Designing a helical minibinder against a WXG100 family protein

The target is a WXG100 family type VII secretion target from Promicromonospora: MPSATLSPEEFRVQLGQLRAAIGAVRREHATITAAMGQVETEFARAKEAWSTPAALTYEDVQKWFEHAAHELEELLAEMTRRMQHSYEVYRDVEERNSRNLSPQHNQQNGR

The starting binder has 88 residues: DASLEELAARVIRSVRKLEELPPPLREKIEDLDAEAADDDDDDDDDDDDDEEKAERIASLVAAIQRLIRRLIRLVRRYLALIEIFRRQ

Predicted complex (target, then binder):
């Protein structure tokens, strides 16, 4: 069971798992962004084919989706920013604790 | 961290907006399903293009919902991991 104090080796392992978790969230975020873009593309293609009285209602649905997708994208971006920041705080602690060993290695997660 | 948990809750609320497709699109999809059960109408296949486009949009929105649920599970794993560090 994790104790209140991690050994240096346990800290590094958990930090690596934290970094991997952030990476998984970032990849899922990118996939979601791409899927939202595909929806926008399909709305544009459907609008070309649907020259009927329903076109005005269709445009309202498209605008609604664009608004909802934009809000979601901003929330996801802010969430990933905060996850990254928290990781960097603990990574900085680990680097101070083991300073004499690897000062030249760079940051490893996305920027 | 309390602020990250608050953002996760806002993401969940935002997903609910996407899960509630506007009635016009949902009704259009239902009409396409009913019309697909009737095979008598074969007017030159422009019919298939419009129905396929609406179905693709609905399918993509459903896929987005599934992706969001997966993302939330990944964020919960992150929150469990970060708690280990908070206890230091």
């Amino acid at each position: 069971m994790p104790s209140a104090t991690l050994s240096p080796e346990e800290f590094r392992v958990q930090l690596g798992q934290l970094r991997a978790a952030i990476g998984a969230v970032r990849r899922e975020h990118a996939t979601i962004t791409a899927a939202m873009g595909q929806v926008e593309t399909e709305f544009a293609r459907a609008k070309e084919a649907w020259s009927t009285p329903a076109a005005l209602t269709y445009e309202d649905v498209q605008k609604w989706f664009e608004h909802a997708a934009h809000e979601l994208e901003e929330l996801l971006a802010e969430m990933t920013r905060r996850m990254q920041h928290s990781y960097e705080v603990y990574r900085d602690v680990e680097e101070r604790n083991s300073r004499n060993l690897s000062p030249q290695h760079n940051q490893q997660n996305g920027r | 961290d309390a602020s990250l948990e608050e953002l996760a809750a806002r993401v969940i609320r935002s997903v609910r907006k996407l899960e509630e497709l506007p009635p016009p699109l949902r009704e259009k999809i239902e009409d396409l399903d009913a019309e697909a059960a009737d095979d008598d109408d074969d007017d030159d296949d422009d019919d298939d293009d419009d129905e396929e486009k609406a179905e693709r949009i609905a399918s993509l929105v459903a896929a987005i919902q599934r992706l969001i649920r997966r993302l939330i599970r990944l964020v919960r794993r992150y929150l469990a991991l970060i708690e280990i560090f908070r206890r230091q």

The site is a long, mostly helical face of the target, with nonpolar residues such as Leu18, Ile32, Phe65 and Met79, the acidic Glu28 and Glu42, and Trp50 in a loop. The binder's third helix runs along it from target Trp50 to target Leu6, with the first helix alongside and the second near the Trp50 end. All structures here, and the effects of all substitutions, come from computer prediction rather than experiment.

1. What happens when the binder takes D50L and K53R, early in its third helix? Prediction: the modelled interaction gets stronger. Leu50 meets target Trp50 as Asp50 did, but offers the ring a nonpolar surface in place of a charge. Lys53 lay against target Ala46 and Ala49; Arg53 lies against target Arg45 and Ala46 and forms a salt bridge with target Glu42. Either change could account for the gain. Both are carried forward, and this mutant becomes the current lead.

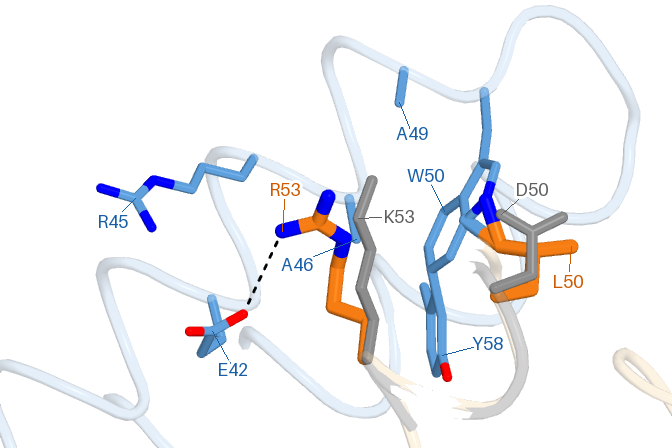
K53R and D50L near target Glu42, Arg45, Ala46 and Trp50, with old side chains gray, new ones orange and target residues blue. These views use one predicted model apiece and draw its polar contacts as dashes; some don't hold up in repeat predictions, and the text doesn't count them.

2. How does the current lead respond to L32F in the second helix and L50V in the third? Prediction: the modelled interaction is essentially unchanged. Binder Leu32 touched target Ala54 and Tyr58, whereas the bulkier Phe32 only grazes Ala54. Val50 preserves the contact with target Trp50, suggesting that a smaller nonpolar side chain suffices there. Neither substitution is kept.

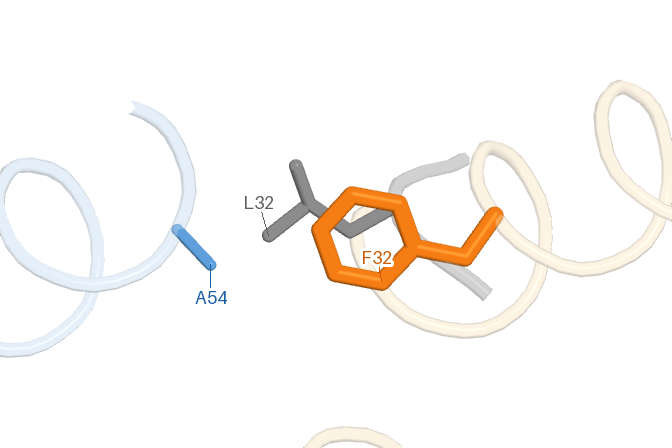
L32F beside target Ala54, with the old binder overlaid on the new pose.

3. What about L32V together with I84F, near the binder's C-terminus? Prediction: this mutant is neither a better nor a poorer predicted binder. The shorter Val32 retains target Ala54 but lets go of Tyr58. Phe84 rests against target Leu6 just as Ile84 did, so the ring finds no new partner. The current lead stays.

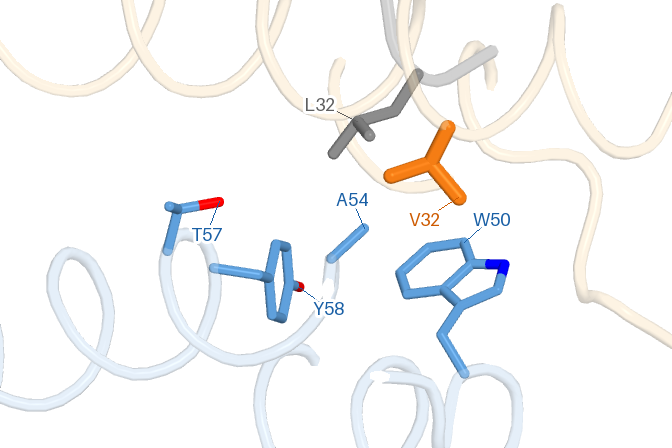
L32V with target Trp50, Ala54, Thr57 and Tyr58.

4. Suppose the binder takes K28M in the second helix and Y78I in the third? Prediction: the modelled interaction holds level. Lys28 only brushed target Thr57 and Val61, while the nonpolar Met28 reaches target Trp50 and Tyr58. Ile78 gives up the tyrosine's contact with target Leu18 and its hydrogen bond to the Met83 backbone, but still touches Ile22 and Met83 and adds Ala21 and Val25. A few contacts elsewhere disappear. Gains and losses may cancel, and the pair is set aside.

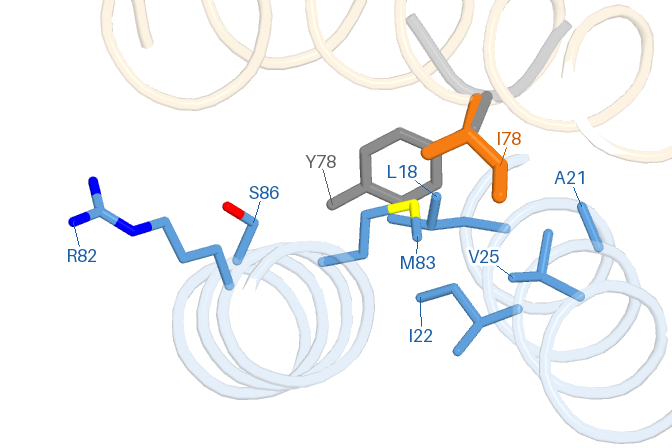
Y78I among target Leu18, Ala21, Ile22, Val25 and Met83.

5. What do R56D and L60Y, a turn apart on the third helix, do? Prediction: the modelled interaction gets weaker. Binder Arg56 formed a salt bridge with target Glu42, and Asp56 puts a negative charge beside that same carboxylate. Tyr60 keeps the leucine's contacts with target Gln38 and Val39, adding a hydrogen bond to Gln38 and a contact with Glu42. Charge repulsion is a plausible cause, though the larger tyrosine could contribute. Both are dropped.

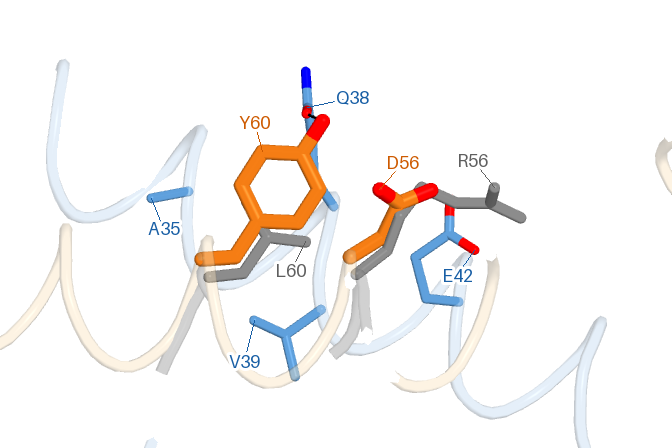
L60Y and R56D near target Gln38, Val39 and Glu42.

6. What follows from I84F and F85L, which move an aromatic ring one position along the third helix? Prediction: there is no real change in the modelled interaction. Phe84 keeps target Leu6 and now also touches Gln14. Leu85 loses target Leu15 but holds the phenylalanine's other partners, Phe11, Gln14, Leu18 and Tyr90. This largely nonpolar pocket seems to accept an aliphatic side chain too. The current lead is retained.

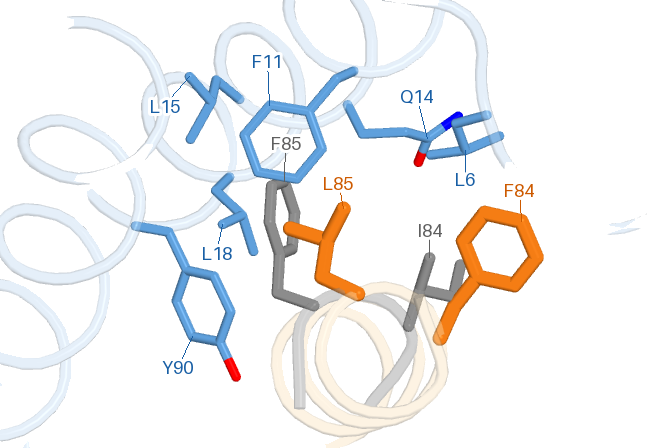
F85L and I84F with target Leu6, Phe11, Gln14, Leu15, Leu18 and Tyr90.

7. How does the binder fare with I29Y in the second helix and R56A in the third? Prediction: it binds about as well in the model. Tyr29 only skims target Tyr58, which Ile29 contacted, although binder Leu50 picks up that ring. Ala56 gives up the salt bridge with target Glu42. That bridge appears dispensable, perhaps because binder Arg53 also pairs with Glu42. So the loss in mutant 5 probably involves more than a missing arginine. Neither substitution is adopted.

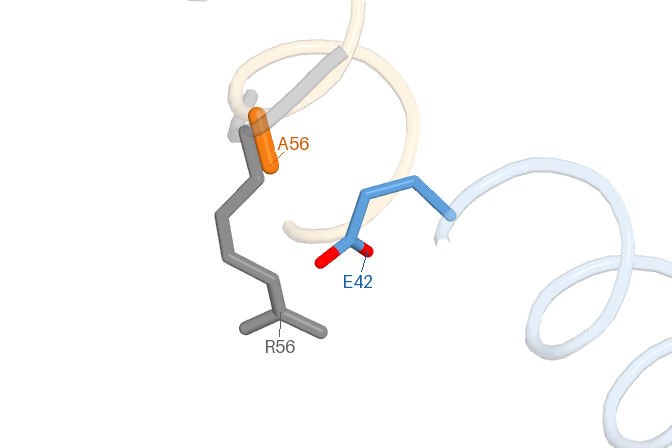
R56A beside target Glu42.

8. What is the effect of L67Q and I68K, midway along the third helix? Prediction: the modelled interaction gets much weaker. Gln67 still meets target Thr31 and Ile32, but brings a polar amide where leucine was. Ile68 sat against target Ile32 and Leu72; Lys68 makes no lasting contact. Binder Leu4 and Leu71 also lose contacts. Burying polar or charged groups is costly, which likely explains the result, though the share of each substitution is unknown. The mutant is discarded.

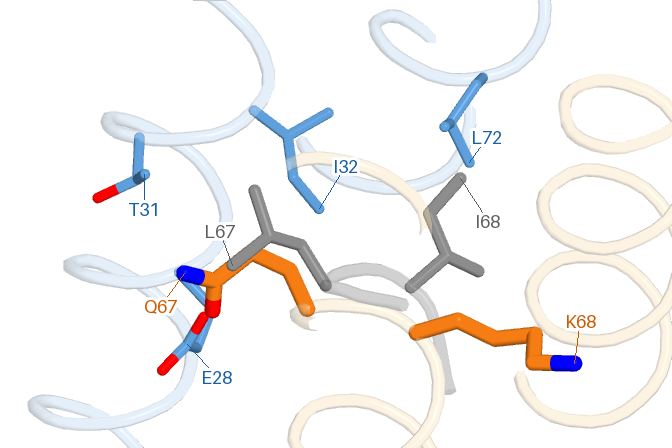
L67Q and I68K near target Glu28, Thr31, Ile32 and Leu72.

9. And L18K in the first helix, combined with V75S in the third? Prediction: the result is a poorer predicted binder. Binder Leu18 lightly touched target Trp64, Ala68 and Leu72, and Lys18 has no consistent partner. Val75 nestled against target Val25 and Met79, whereas the small, polar Ser75 only brushes them and Met83. Binder Leu4 and Leu7 lose contacts with these methionines as well. Thinning the nonpolar surface probably does the damage, and the current lead stands.

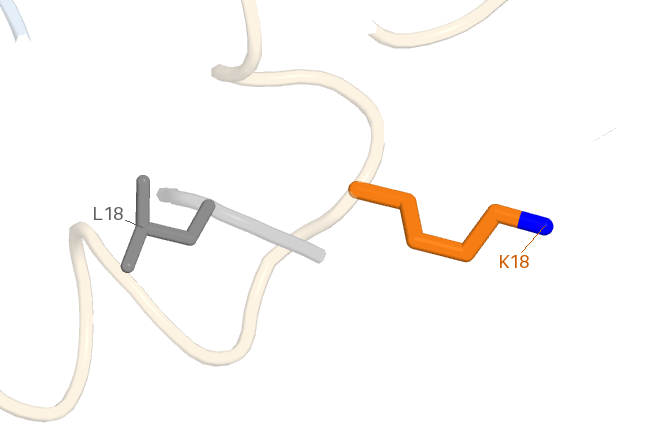
L18K, with the old binder overlaid on the new pose and no target residue near enough to draw.

10. What comes of Y78F in the third helix and Q88N at the very end of the binder? Prediction: the modelled interaction weakens. Phe78 keeps target Leu18, Ile22 and Met83 and adds Ala21, but lacks the hydroxyl to bond with the Met83 backbone. Gln88 hydrogen-bonded to the backbone of target Leu6; Asn88 bonds to that of Ala4 and Thr5 instead. Mutant 4 also loses the Met83 bond without a net penalty, so the contacts offer no simple explanation. Neither substitution is kept.

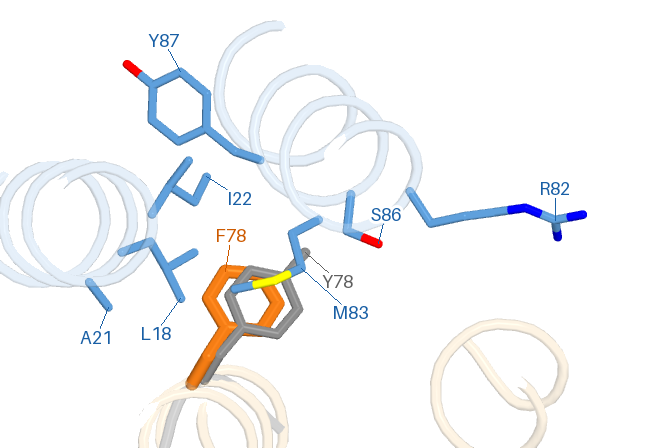
Y78F among target Leu18, Ala21, Ile22 and Met83.

11. What if tyrosines enter the first and second helices, through R10Y and I29Y? Prediction: the modelled interaction stays much the same. Tyr10 leans on target Leu75 as Arg10 did, so either side chain seems able to cover that leucine. Tyr29 loses the isoleucine's contact with target Tyr58, at no evident cost. The current lead remains.

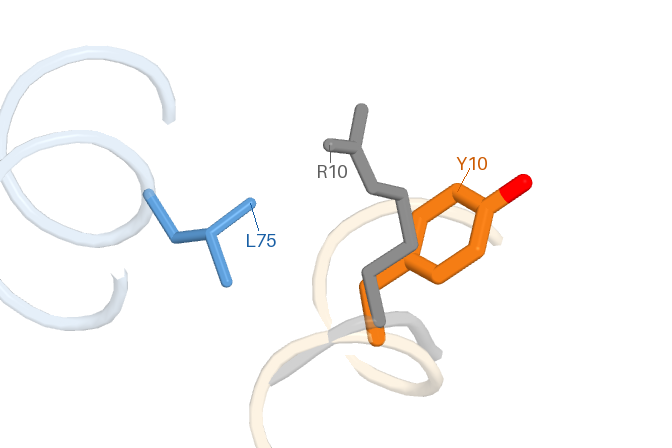
R10Y beside target Leu75.

12. How do R70K and R87W, both in the third helix, turn out? Prediction: the mutant is a comparable predicted binder. Lys70 keeps the positive charge and the salt bridge with target Glu28. Arg87 had no stable partner, and even the large Trp87 only grazes target Ala4, suggesting that this position lies outside the main interface. The pair is not carried forward.

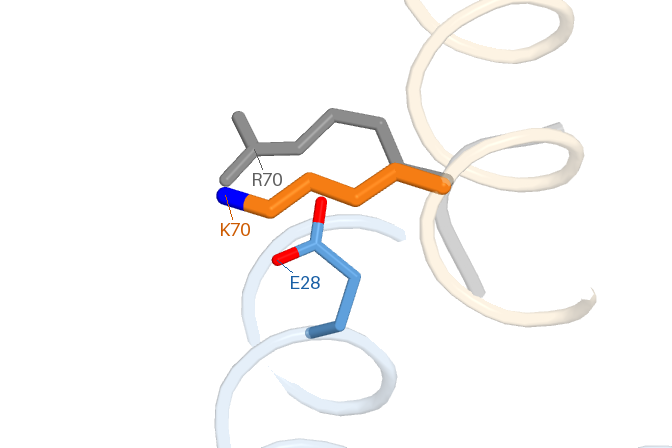
R70K beside target Glu28.

13. What happens with I29M in the second helix and L81H in the third? Prediction: the modelled interaction is no stronger or weaker. Met29 fails to maintain the contact with target Tyr58. His81 keeps target Gln17 but loses Leu18, which Leu81 touched. With the polar Gln17 as a neighbour, this position may tolerate polarity better than those in the middle of the helix. The current lead is unchanged.

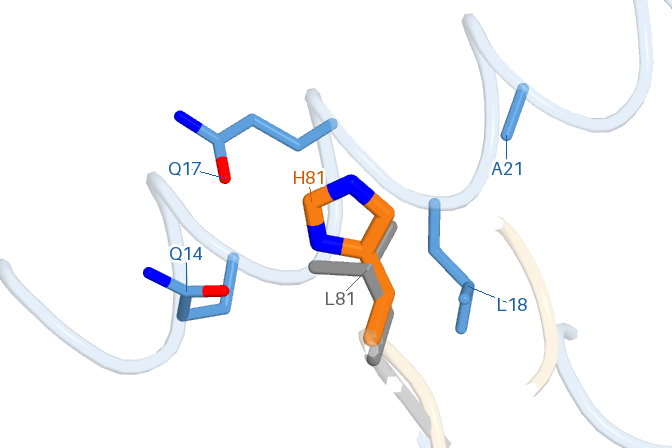
L81H near target Gln14, Gln17, Leu18 and Ala21.

14. Where do L32K in the second helix and F85W in the third leave the design? Prediction: it becomes a far poorer predicted binder. The charged Lys32 abandons target Ala54 and Tyr58 and just brushes Pro53. Trp85 keeps all the phenylalanine's partners and adds target Leu6, so lost contacts there are not the explanation. The indole may crowd its pocket, or the lysine may disturb a spot that tolerated nonpolar replacements; this mutant cannot separate the two. Both are rejected.

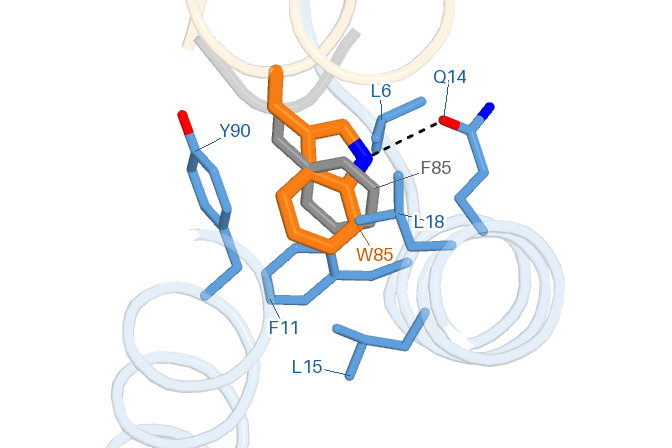
F85W with target Leu6, Phe11, Gln14, Leu15, Leu18 and Tyr90.

15. What do L50I and I64T do to the third helix's interface? Prediction: the modelled interaction holds steady. Ile50 stays against target Trp50, as leucine and valine did. Ile64 contacted target Ala35, Met36 and Phe65, while the smaller, more polar Thr64 only skims Ile32, Ala35 and Met36. Binder Val61 gains a contact with target Val39, which may compensate. The current lead stays.

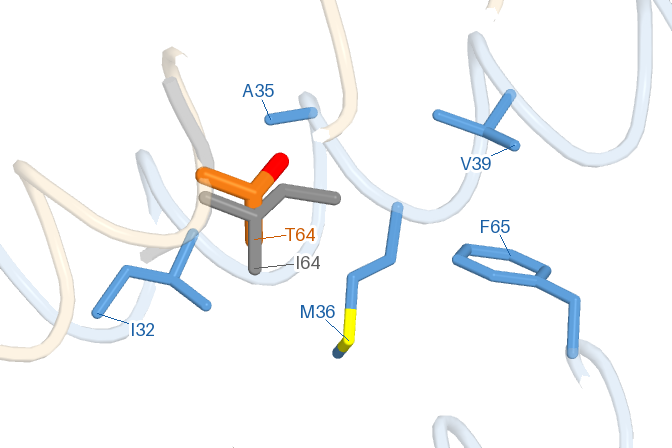
I64T near target Ile32, Ala35, Met36, Val39 and Phe65.

16. What about replacing alanines in the first and third helices, with A8M and A54L? Prediction: this mutant is a better predicted binder. Binder Ala8 scarcely reached target Met79, and Met8 now settles against it. Binder Ala54 only grazed target Tyr58, while Leu54 meets both Tyr58 and Trp50. Binder Val75 also gains target Met83, though binder Leu32 loses target Ala54. The longer nonpolar side chains probably fill spare room, but neither can be credited alone. Both are kept in what is now the current lead.

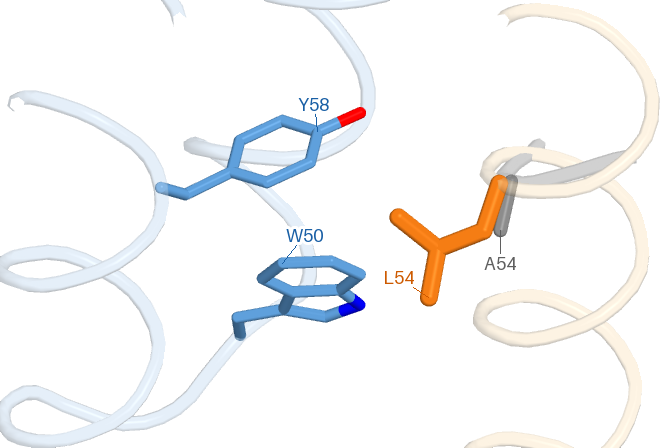
A54L beside target Trp50 and Tyr58.

17. How does this lead respond to K28Q in the second helix and R70K in the third? Prediction: the modelled interaction shows no clear shift. Lys28 brushed target Ala54, and the neutral Gln28 lies against target Thr57. Lys70 again preserves the salt bridge with target Glu28, so lysine and arginine appear interchangeable here. Binder Leu54 and Val75 lose their contacts with target Trp50 and Met83, respectively, without a net penalty. Neither substitution is adopted.

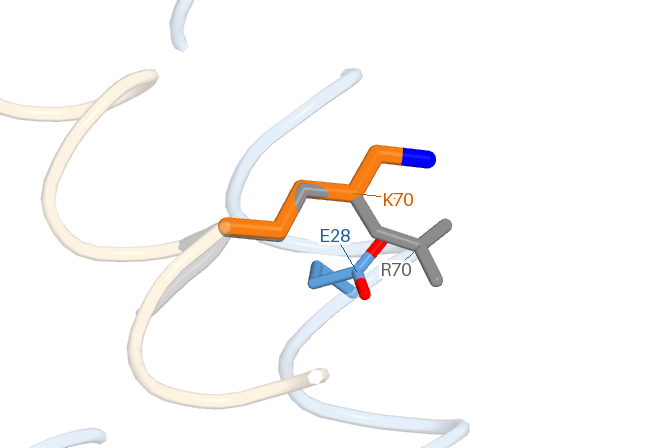
R70K next to target Glu28.

18. What is the effect of F85I and Q88N at the binder's C-terminal end? Prediction: the two designs are evenly matched as predicted binders. Like Leu85 earlier, Ile85 loses target Leu15 but keeps Phe11, Gln14, Leu18 and Tyr90. Asn88 this time retains the glutamine's hydrogen bond to the target Leu6 backbone. Asparagine is therefore tolerated in this setting, and the loss in mutant 10 may depend on the combination. The current lead stays.

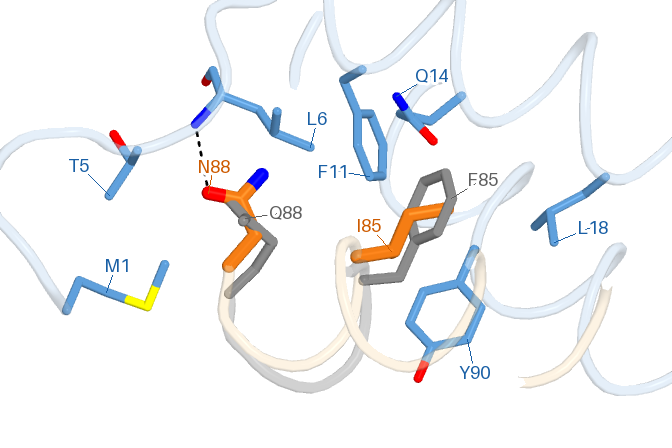
F85I and Q88N with target Thr5, Leu6, Phe11, Gln14, Leu18 and Tyr90.

The best design overall is mutant 16, carrying A8M, D50L, K53R and A54L. It is a far better predicted binder than the starting design, and its interface is modelled with confidence: DASLEELMARVIRSVRKLEELPPPLREKIEDLDAEAADDDDDDDDDDDDLEERLERIASLVAAIQRLIRRLIRLVRRYLALIEIFRRQ

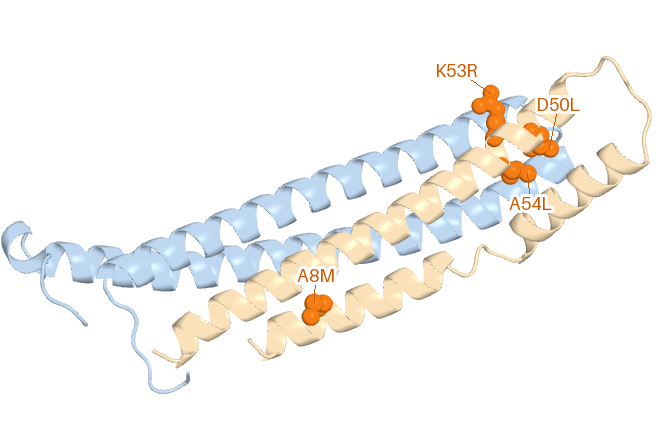
The final complex, with the target pale blue, the binder pale orange and side chains that differ from the start as orange spheres.

What does this target want from a binder? The predictions favor a long nonpolar stripe on the binder's third helix: Ile57, Leu60, Ile64, Leu67, Ile68, Leu71, Leu74 and Val75, continuing through Tyr78 to Phe85. Binder Leu4, Leu7, Met8, Val11 and Leu18 support it from the first helix. Near target Trp50 and Tyr58, they favor leucine at binder position 54 and leucine, valine or isoleucine at 50. At position 85, phenylalanine, leucine and isoleucine all serve.

Positive side chains suit the target's glutamates, with binder Arg53 facing Glu42 and arginine or lysine at 70 facing Glu28. Binder positions 10, 28, 29, 81, 84 and 87 appear forgiving, and 64 accepts threonine.

The predictions argue against polar or charged replacements at binder positions 67 and 68 or 18 and 75, and against an acid at 56 beside target Glu42. They also disfavor Lys32 with Trp85, and Phe78 with Asn88. Each of these warnings rests on a pair of substitutions, so the individual blame remains an inference.